# Nanobody mutations against a Planctomycetota response regulatory domain

The target was a response regulatory domain-containing protein from Planctomycetota, possibly just one domain of it. The site combined a largely hydrophobic helical surface with neighbouring loops and strands rich in acidic residues.

Target sequence: MAIRIIVAEDHTLIRETLSKFLQQEEDLEVVGQAADGDAAMELTEQLQPDVVLMDVSMPPVLSGLEATRWICRTWPQVKVIALSMYANKPYVTEMLKAGARGYVLKDADFDELLSAIRTVAEGKTYVSSAVNVGAANGG

Starting nanobody (VHH): EVQLVESGGGLVQAGGSLRLSCVASGITFGTFWMAWYRQPPGNERDWVATIWGKRVLYADSVKGRFTVSRDNAKNTLYLQMNSLEPEDTATYYCWDLWYEIWGQGTLVTVSS

The predicted pose of the binder on its target:
Amino acid sequence: MAIRIIVAEDHTLIRETLSKFLQQEEDLEVVGQAADGDAAMELTEQLQPDVVLMDVSMPPVLSGLEATRWICRTWPQVKVIALSMYANKPYVTEMLKAGARGYVLKDADFDELLSAIRTVAEGKTYVSSAVNVGAANGG
Amino acid sequence: EVQLVESGGGLVQAGGSLRLSCVASGITFGTFWMAWYRQPPGNERDWVATIWGKRVLYADSVKGRFTVSRDNAKNTLYLQMNSLEPEDTATYYCWDLWYEIWGQGTLVTVSS
């Protein structure tokens, strides 16, 4: 069965590129695309994906963090992977505390993103090796 | 400042080949997301190909004829264009997804 994914990213070209690359994989299915945190929460309720790829930097500020907290509290079986330009401790720590099961830098190559998706779908945690803060397991 | 400069365009007969270059300054290439787009005369920009790490995706219209590569030591992205057709006539742009910037473009004209 395919891993069902929502892509939440406000920049249209980035969102479309993510979806194009993910759709090449036979074990993945992009079921929805969201341009902000509110749309991500609405689509998650409607579609109940396995994984949400959540851009941390979507406006308004903290939109991705708040959406992640709500999704993870409301539907614990939905796994959130944070996509971020930021490797610094406050962003990483806050997303993991909010319930994210993955943290991947946006400049990671696509094979790293695939590993993160598959790892998180199995119920494990993935944090990019370039991040300079330890993962918070179990929250 | 980040800048992208395309070069290598020109006039070529149908069936011919060209190699375009996009030189980046102000950044160091790594696993950046970069793309080639083209704008035919009087039309909007069309997607040609995107490179992301070791993976490349091509538009159906160019698959098998165009190849993207990069040389990180030279901060350069390449587009090798073979079996050119008149429909490939366009200004070709490179695009950096991370910095969201375009190059100035390089014109390719394919004559029949």

Residues are numbered sequentially along each chain, not by an antibody scheme. All structures and binding changes here were predicted by a model, not observed in experiments. Each round mutated the reference, meaning the best design up to that point.

## Round 1: L57G

L57G in CDR2 sent computed binding sharply down. Leu57 had rested against the target's Lys20, Phe21 and Gln24. The glycine variant could not be placed reliably, so lost side-chain packing is only a likely explanation.

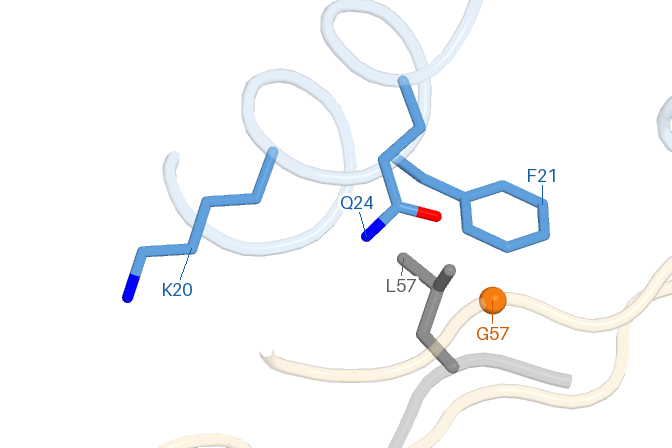
L57G beside target Lys20, Phe21 and Gln24, with the old side chain gray, the new one orange and target residues blue. Each close-up shows one of several predicted models, with close polar atoms joined by dashes; a bond that most other predictions lack is treated as absent in the text.

## Round 2: W33A

W33A in CDR1 was predicted to be very helpful and entered the reference. Trp33 had touched the target's Ile14 and Leu18, whereas alanine made no lasting contact, and the binder's Glu100 now reached target Ile14. Removing the bulky ring may have let CDR3 settle closer.

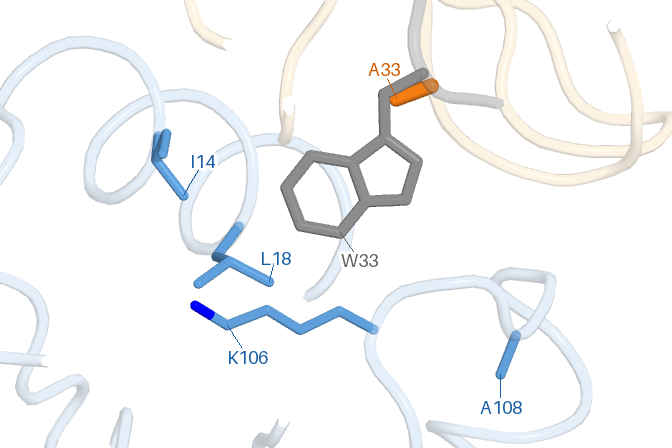
W33A with target Ile14, Leu18, Lys106 and Ala108.

## Round 3: L57K and W95F

With L57K and the CDR3 mutation W95F, the design was far less likely to bind, by the model. Lys57 kept the target's Phe21 and Gln24 but lost Lys20, while Phe95 kept target Leu13 but lost Ile14. Either loss of packing could have contributed.

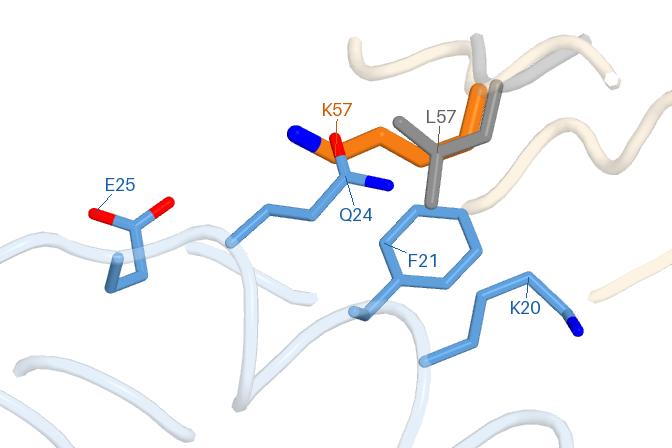
L57K with target Lys20, Phe21, Gln24 and Glu25.

## Round 4: L57K

L57K alone was predicted to be very harmful. Lysine reached the same target residues as leucine, Lys20, Phe21 and Gln24, so the contacts do not explain the drop. A flexible, charged chain may fit there less well than a branched hydrophobic one.

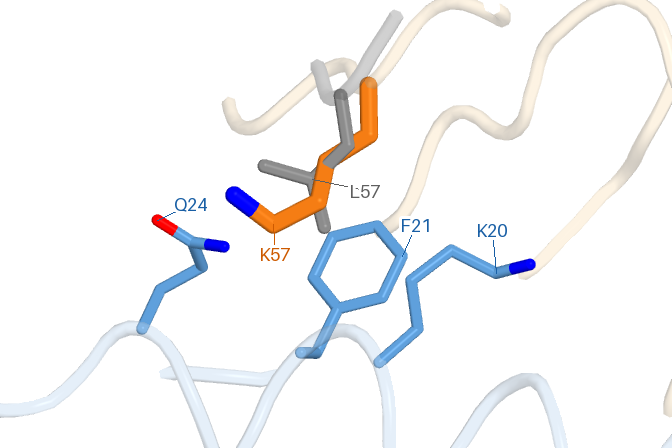
L57K with target Lys20, Phe21 and Gln24.

## Round 5: R55M

Computed binding went down with R55M in CDR2. Arg55 had lain against the target's Phe21 and Phe110 while forming salt bridges to Glu25 and Asp111. Methionine kept the aromatic contacts and added target Gln24, which suggests that the missing charge caused the decline.

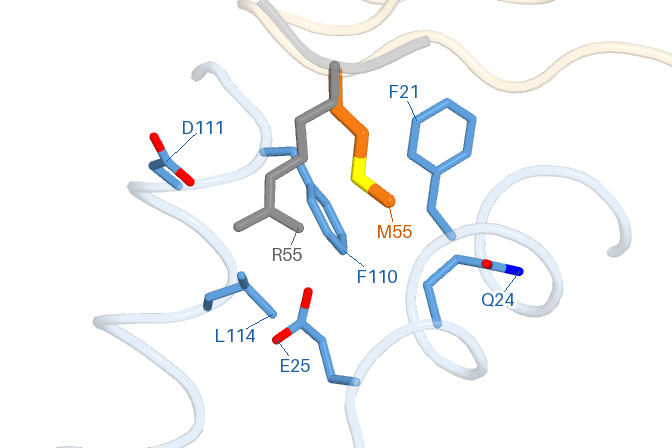
R55M with target Phe21, Gln24, Glu25, Phe110 and Asp111.

## Round 6: L57T and W98F

Pairing L57T with W98F in CDR3 brought computed binding far down. Thr57 hydrogen-bonded to the target's Gln24 but left Lys20. Phe98 met target Met85 and Asp107, giving up tryptophan's packing with Ile14 and Lys106 and its hydrogen bond to the Lys106 backbone. The binder's Glu100 also stopped packing against target His11.

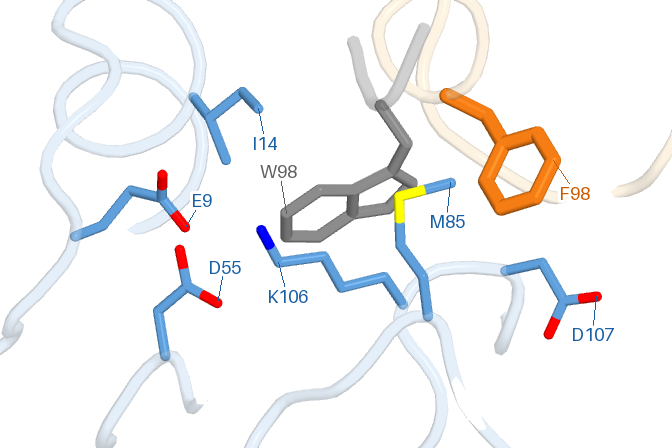
W98F with target Ile14, Met85, Lys106 and Asp107.

## Round 7: T50D and E100G

T50D in CDR2 with E100G in CDR3 was predicted to be harmless but no real gain, so the reference stood. Asp50 kept threonine's contact with the target's Phe21 and added a salt bridge to Lys20. Gly100 lost target His11 and Ile14. The effects may have cancelled, or both may have been small.

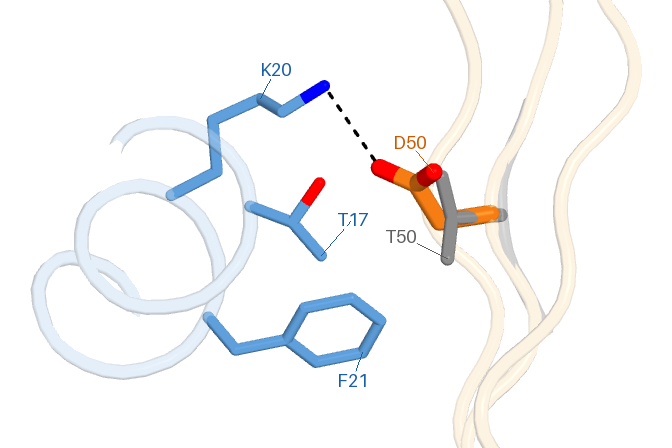
T50D with target Thr17, Lys20 and Phe21.

## Round 8: G53S and R55G

The CDR2 mutations G53S and R55G made binding much less likely, by the model. Gly53 had only grazed the target's Asp109, while Arg55 had supplied packing and salt bridges. Losing the arginine was a plausible cause, but no dependable structure emerged to show it.

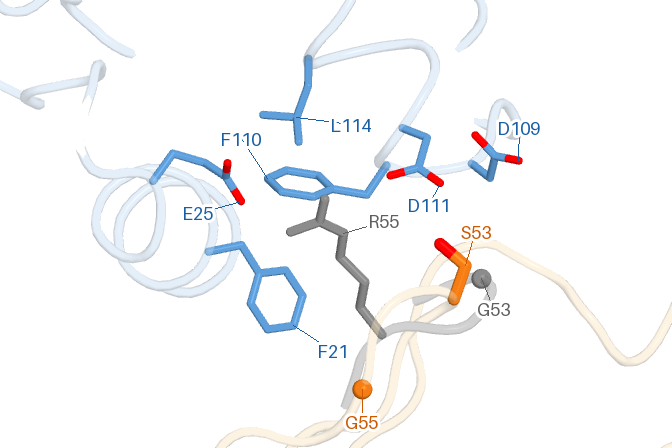
R55G and G53S with target Phe21, Glu25, Asp109, Phe110 and Asp111.

## Round 9: W52L and W95V

Computed binding fell steeply with W52L and W95V. Trp52 in CDR2 had sat among the target's Thr17, Leu18, Phe21, Asp109, Phe110 and Leu113, hydrogen-bonding to the Ala108 backbone. Leucine retained only the phenylalanines, and Val95 lost target Leu13 and Ile14. The binder's Leu97 picked up target Leu13, but the smaller side chains probably left gaps.

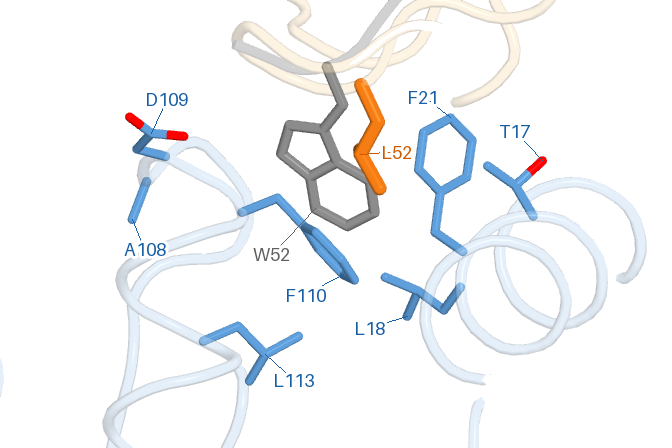
W52L with target Leu18, Phe21, Ala108, Phe110 and Leu113.

## Round 10: T50S and L57F

Together, T50S and L57F were predicted to be strongly harmful. Ser50 still touched the target's Phe21, while Phe57 kept target Phe21 and Gln24 but lost Lys20. A flat ring may not reproduce leucine's fit, although the serine's share is unknown.

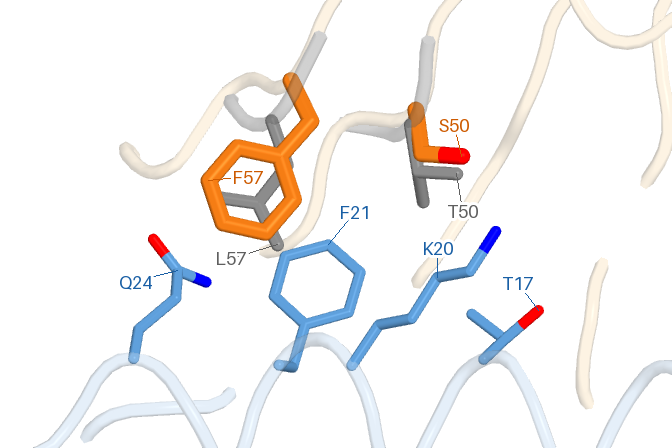
L57F and T50S with target Thr17, Lys20, Phe21 and Gln24.

## Round 11: R55L and L57M

By the model, a design carrying R55L and L57M was far less likely to bind. Its position on the target was too uncertain to read contacts from. Leu55 could not have replaced arginine's salt bridges to target Glu25 and Asp111, and methionine's effect was not isolated.

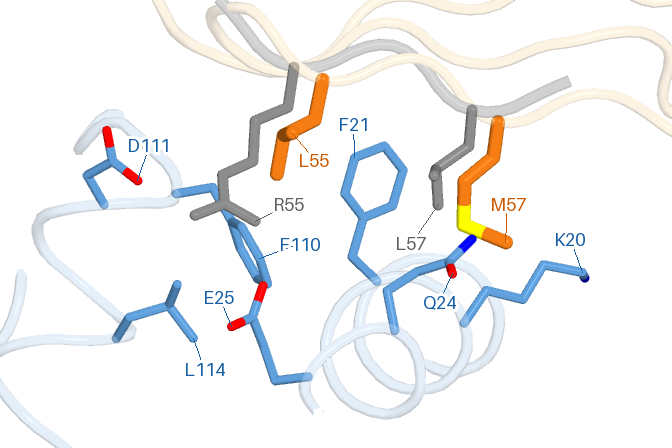
R55L and L57M with target Lys20, Phe21, Gln24, Glu25 and Asp111.

## Round 12: T31S and G53F

T31S in CDR1 plus G53F drove computed binding far down. Thr31 had hydrogen-bonded to the backbone of the target's Asp107 and touched Asp109, whereas serine only brushed Asp107. Phe53 now leaned on target Asp109, perhaps crowding a loop that glycine had accommodated.

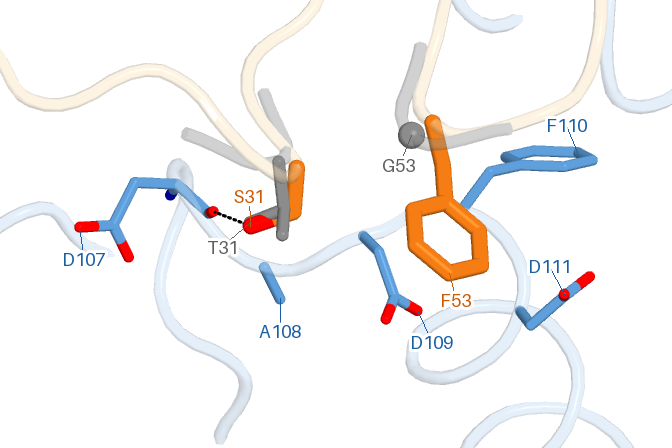
T31S and G53F with target Asp107, Ala108 and Asp109.

## Round 13: K54R and E100R

Computed binding went up with K54R and E100R, and both joined the reference. In CDR2, Lys54 had lacked a stable partner, but Arg54 formed a salt bridge to the target's Asp111. Arg100 lost glutamate's hydrogen bond to target His11, kept the packing with His11 and Ile14, and bridged to Glu9, Asp10 and Asp55. Matching these acidic patches probably outweighed the nearby positive charge of target Lys106, though neither mutation was tested alone.

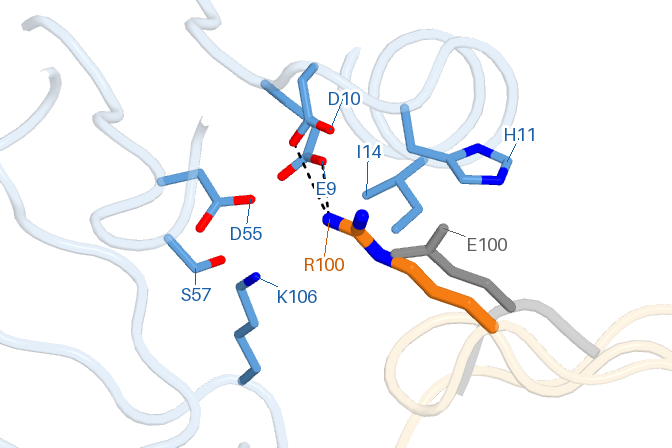
E100R with target Glu9, Asp10, His11, Asp55 and Lys106.

## Round 14: L57V

L57V was predicted to be very harmful. Valine kept the target's Phe21 and Gln24 but no longer reached Lys20. In CDR3, Trp98 lost target Leu18 and Tyr99 lost target Met85, suggesting that the shorter side chain shifted how the nanobody sat.

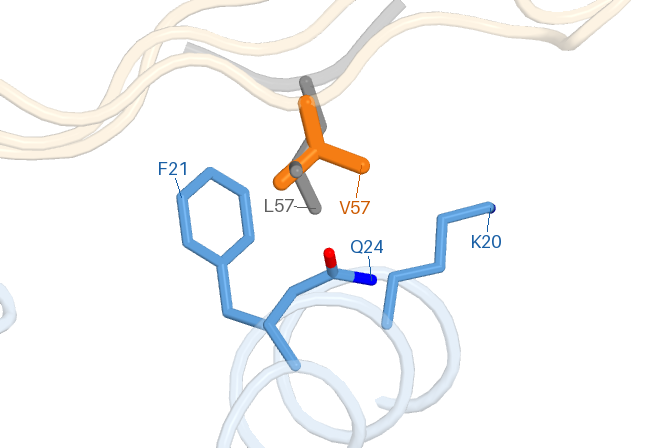
L57V with target Lys20, Phe21 and Gln24.

## Round 15: G53R and L57W

A large fall in computed binding followed G53R and L57W. Arg53 took over the contacts with target Asp107 and Asp109 from the binder's Thr31. Trp57 met target Phe21 and Phe110 and hydrogen-bonded to Gln24, but both it and framework Trp47 were off target Lys20. The larger residues seem to have displaced useful contacts.

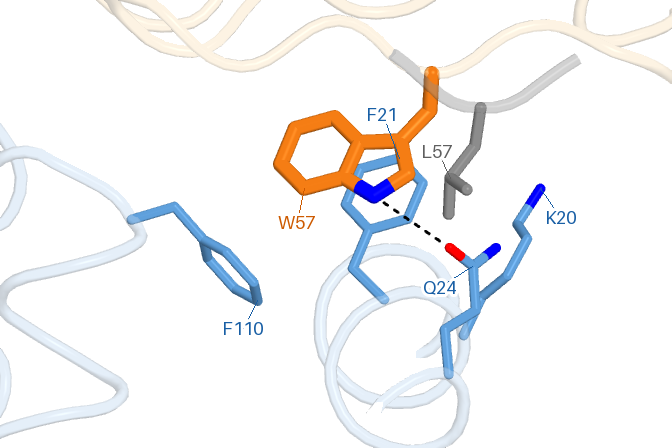
L57W with target Lys20, Phe21, Gln24 and Phe110.

## Round 16: F32A and Y99N

F32A in CDR1 with Y99N in CDR3 was predicted to be helpful, and this design became the reference. Ala32 gave up phenylalanine's contact with the target's Asp107, and Asn99 only skimmed target Met85, where tyrosine had packed. The binder's Arg100 was no longer close to target Lys106, so the pair may have eased charge repulsion indirectly.

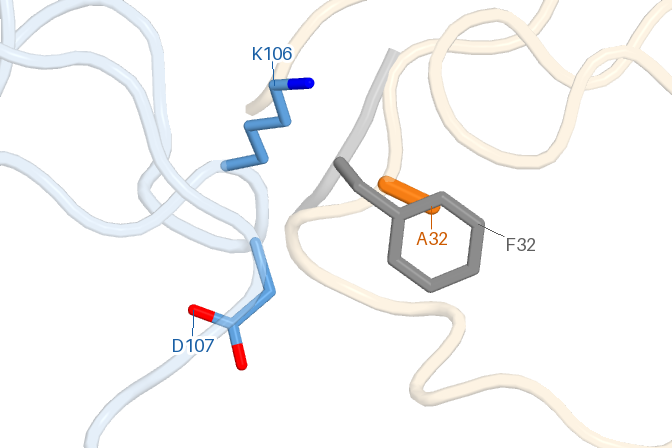
F32A with target Lys106 and Asp107.

## Round 17: W52F and L57H

W52F and L57H left the design much less likely to bind, by the model. Phe52, smaller and without a ring nitrogen, lost the target's Leu113 and the hydrogen bond to Ala108. His57 kept target Lys20 and Phe21 but lost Gln24. Either mutation could have been responsible.

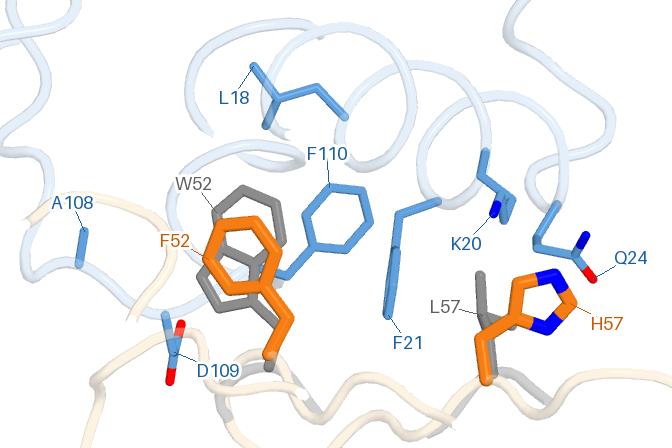
W52F and L57H with target Leu18, Lys20, Phe21, Gln24 and Ala108.

## Round 18: R55L and L57Q

With R55L and L57Q, computed binding dropped sharply. Leu55 held only the target's Phe110, losing Phe21 and the salt bridges. Gln57 kept leucine's partners and added hydrogen bonds to target Gln24 and the Lys20 backbone. These apparently did not offset the lost arginine, the cost of burying a polar group, or both.

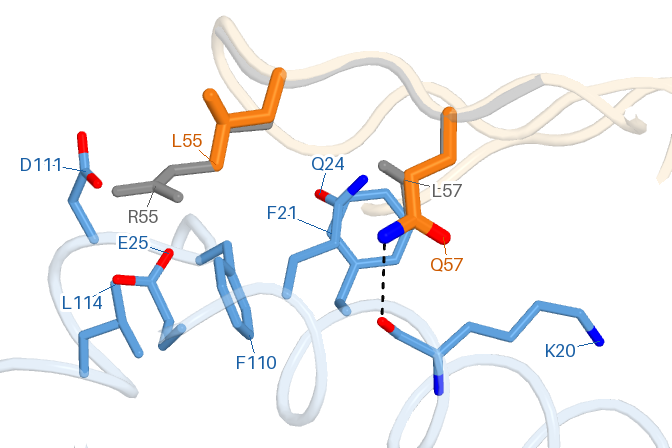
L57Q and R55L with target Lys20, Phe21, Gln24, Glu25, Phe110 and Asp111.

## The design with F32A, W33A, K54R, Y99N and E100R

The reference from round 16 was the best overall. By the model, it was far more likely to bind than the starting nanobody, and its interface was predicted with confidence.

Final sequence: EVQLVESGGGLVQAGGSLRLSCVASGITFGTAAMAWYRQPPGNERDWVATIWGRRVLYADSVKGRFTVSRDNAKNTLYLQMNSLEPEDTATYYCWDLWNRIWGQGTLVTVSS

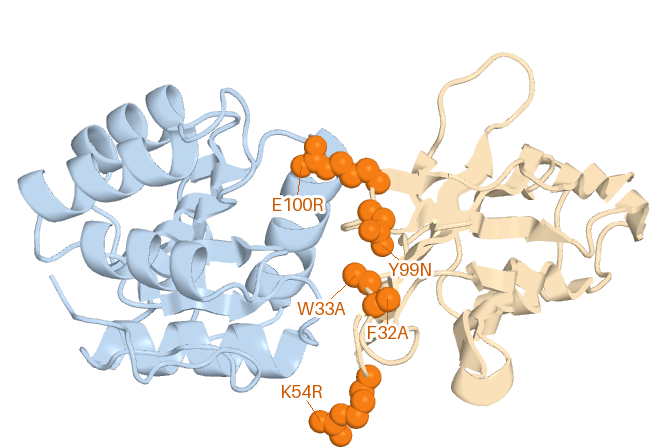
The final complex, with the target pale blue, the binder pale orange and side chains that differ from the start as orange spheres.

## What the predictions favored

The predictions favored a closely fitted CDR2 around the target's Phe21. The binder's Trp52 supplied a large ring and a backbone hydrogen bond, Arg55 combined packing with salt bridges, and Leu57 covered target Lys20, Phe21 and Gln24. Every design that replaced Leu57 had much lower computed binding, although only glycine, lysine and valine were tested alone.

In CDR3, Trp95, Leu97 and Trp98 provided hydrophobic cover around the target's Leu13 and Ile14, while Thr31 in CDR1 held the backbone of target Asp107. Arginines at binder positions 54 and 100, facing acidic patches, were favored as a pair. Less bulk was favored at position 33, and jointly at 32 and 99, even though direct contacts were lost.

The model argued against replacing the binder's Leu57 or removing the charge of Arg55. On the weaker evidence of paired mutations, it also argued against shrinking Trp52, Trp95 or Trp98 and against enlarging Gly53.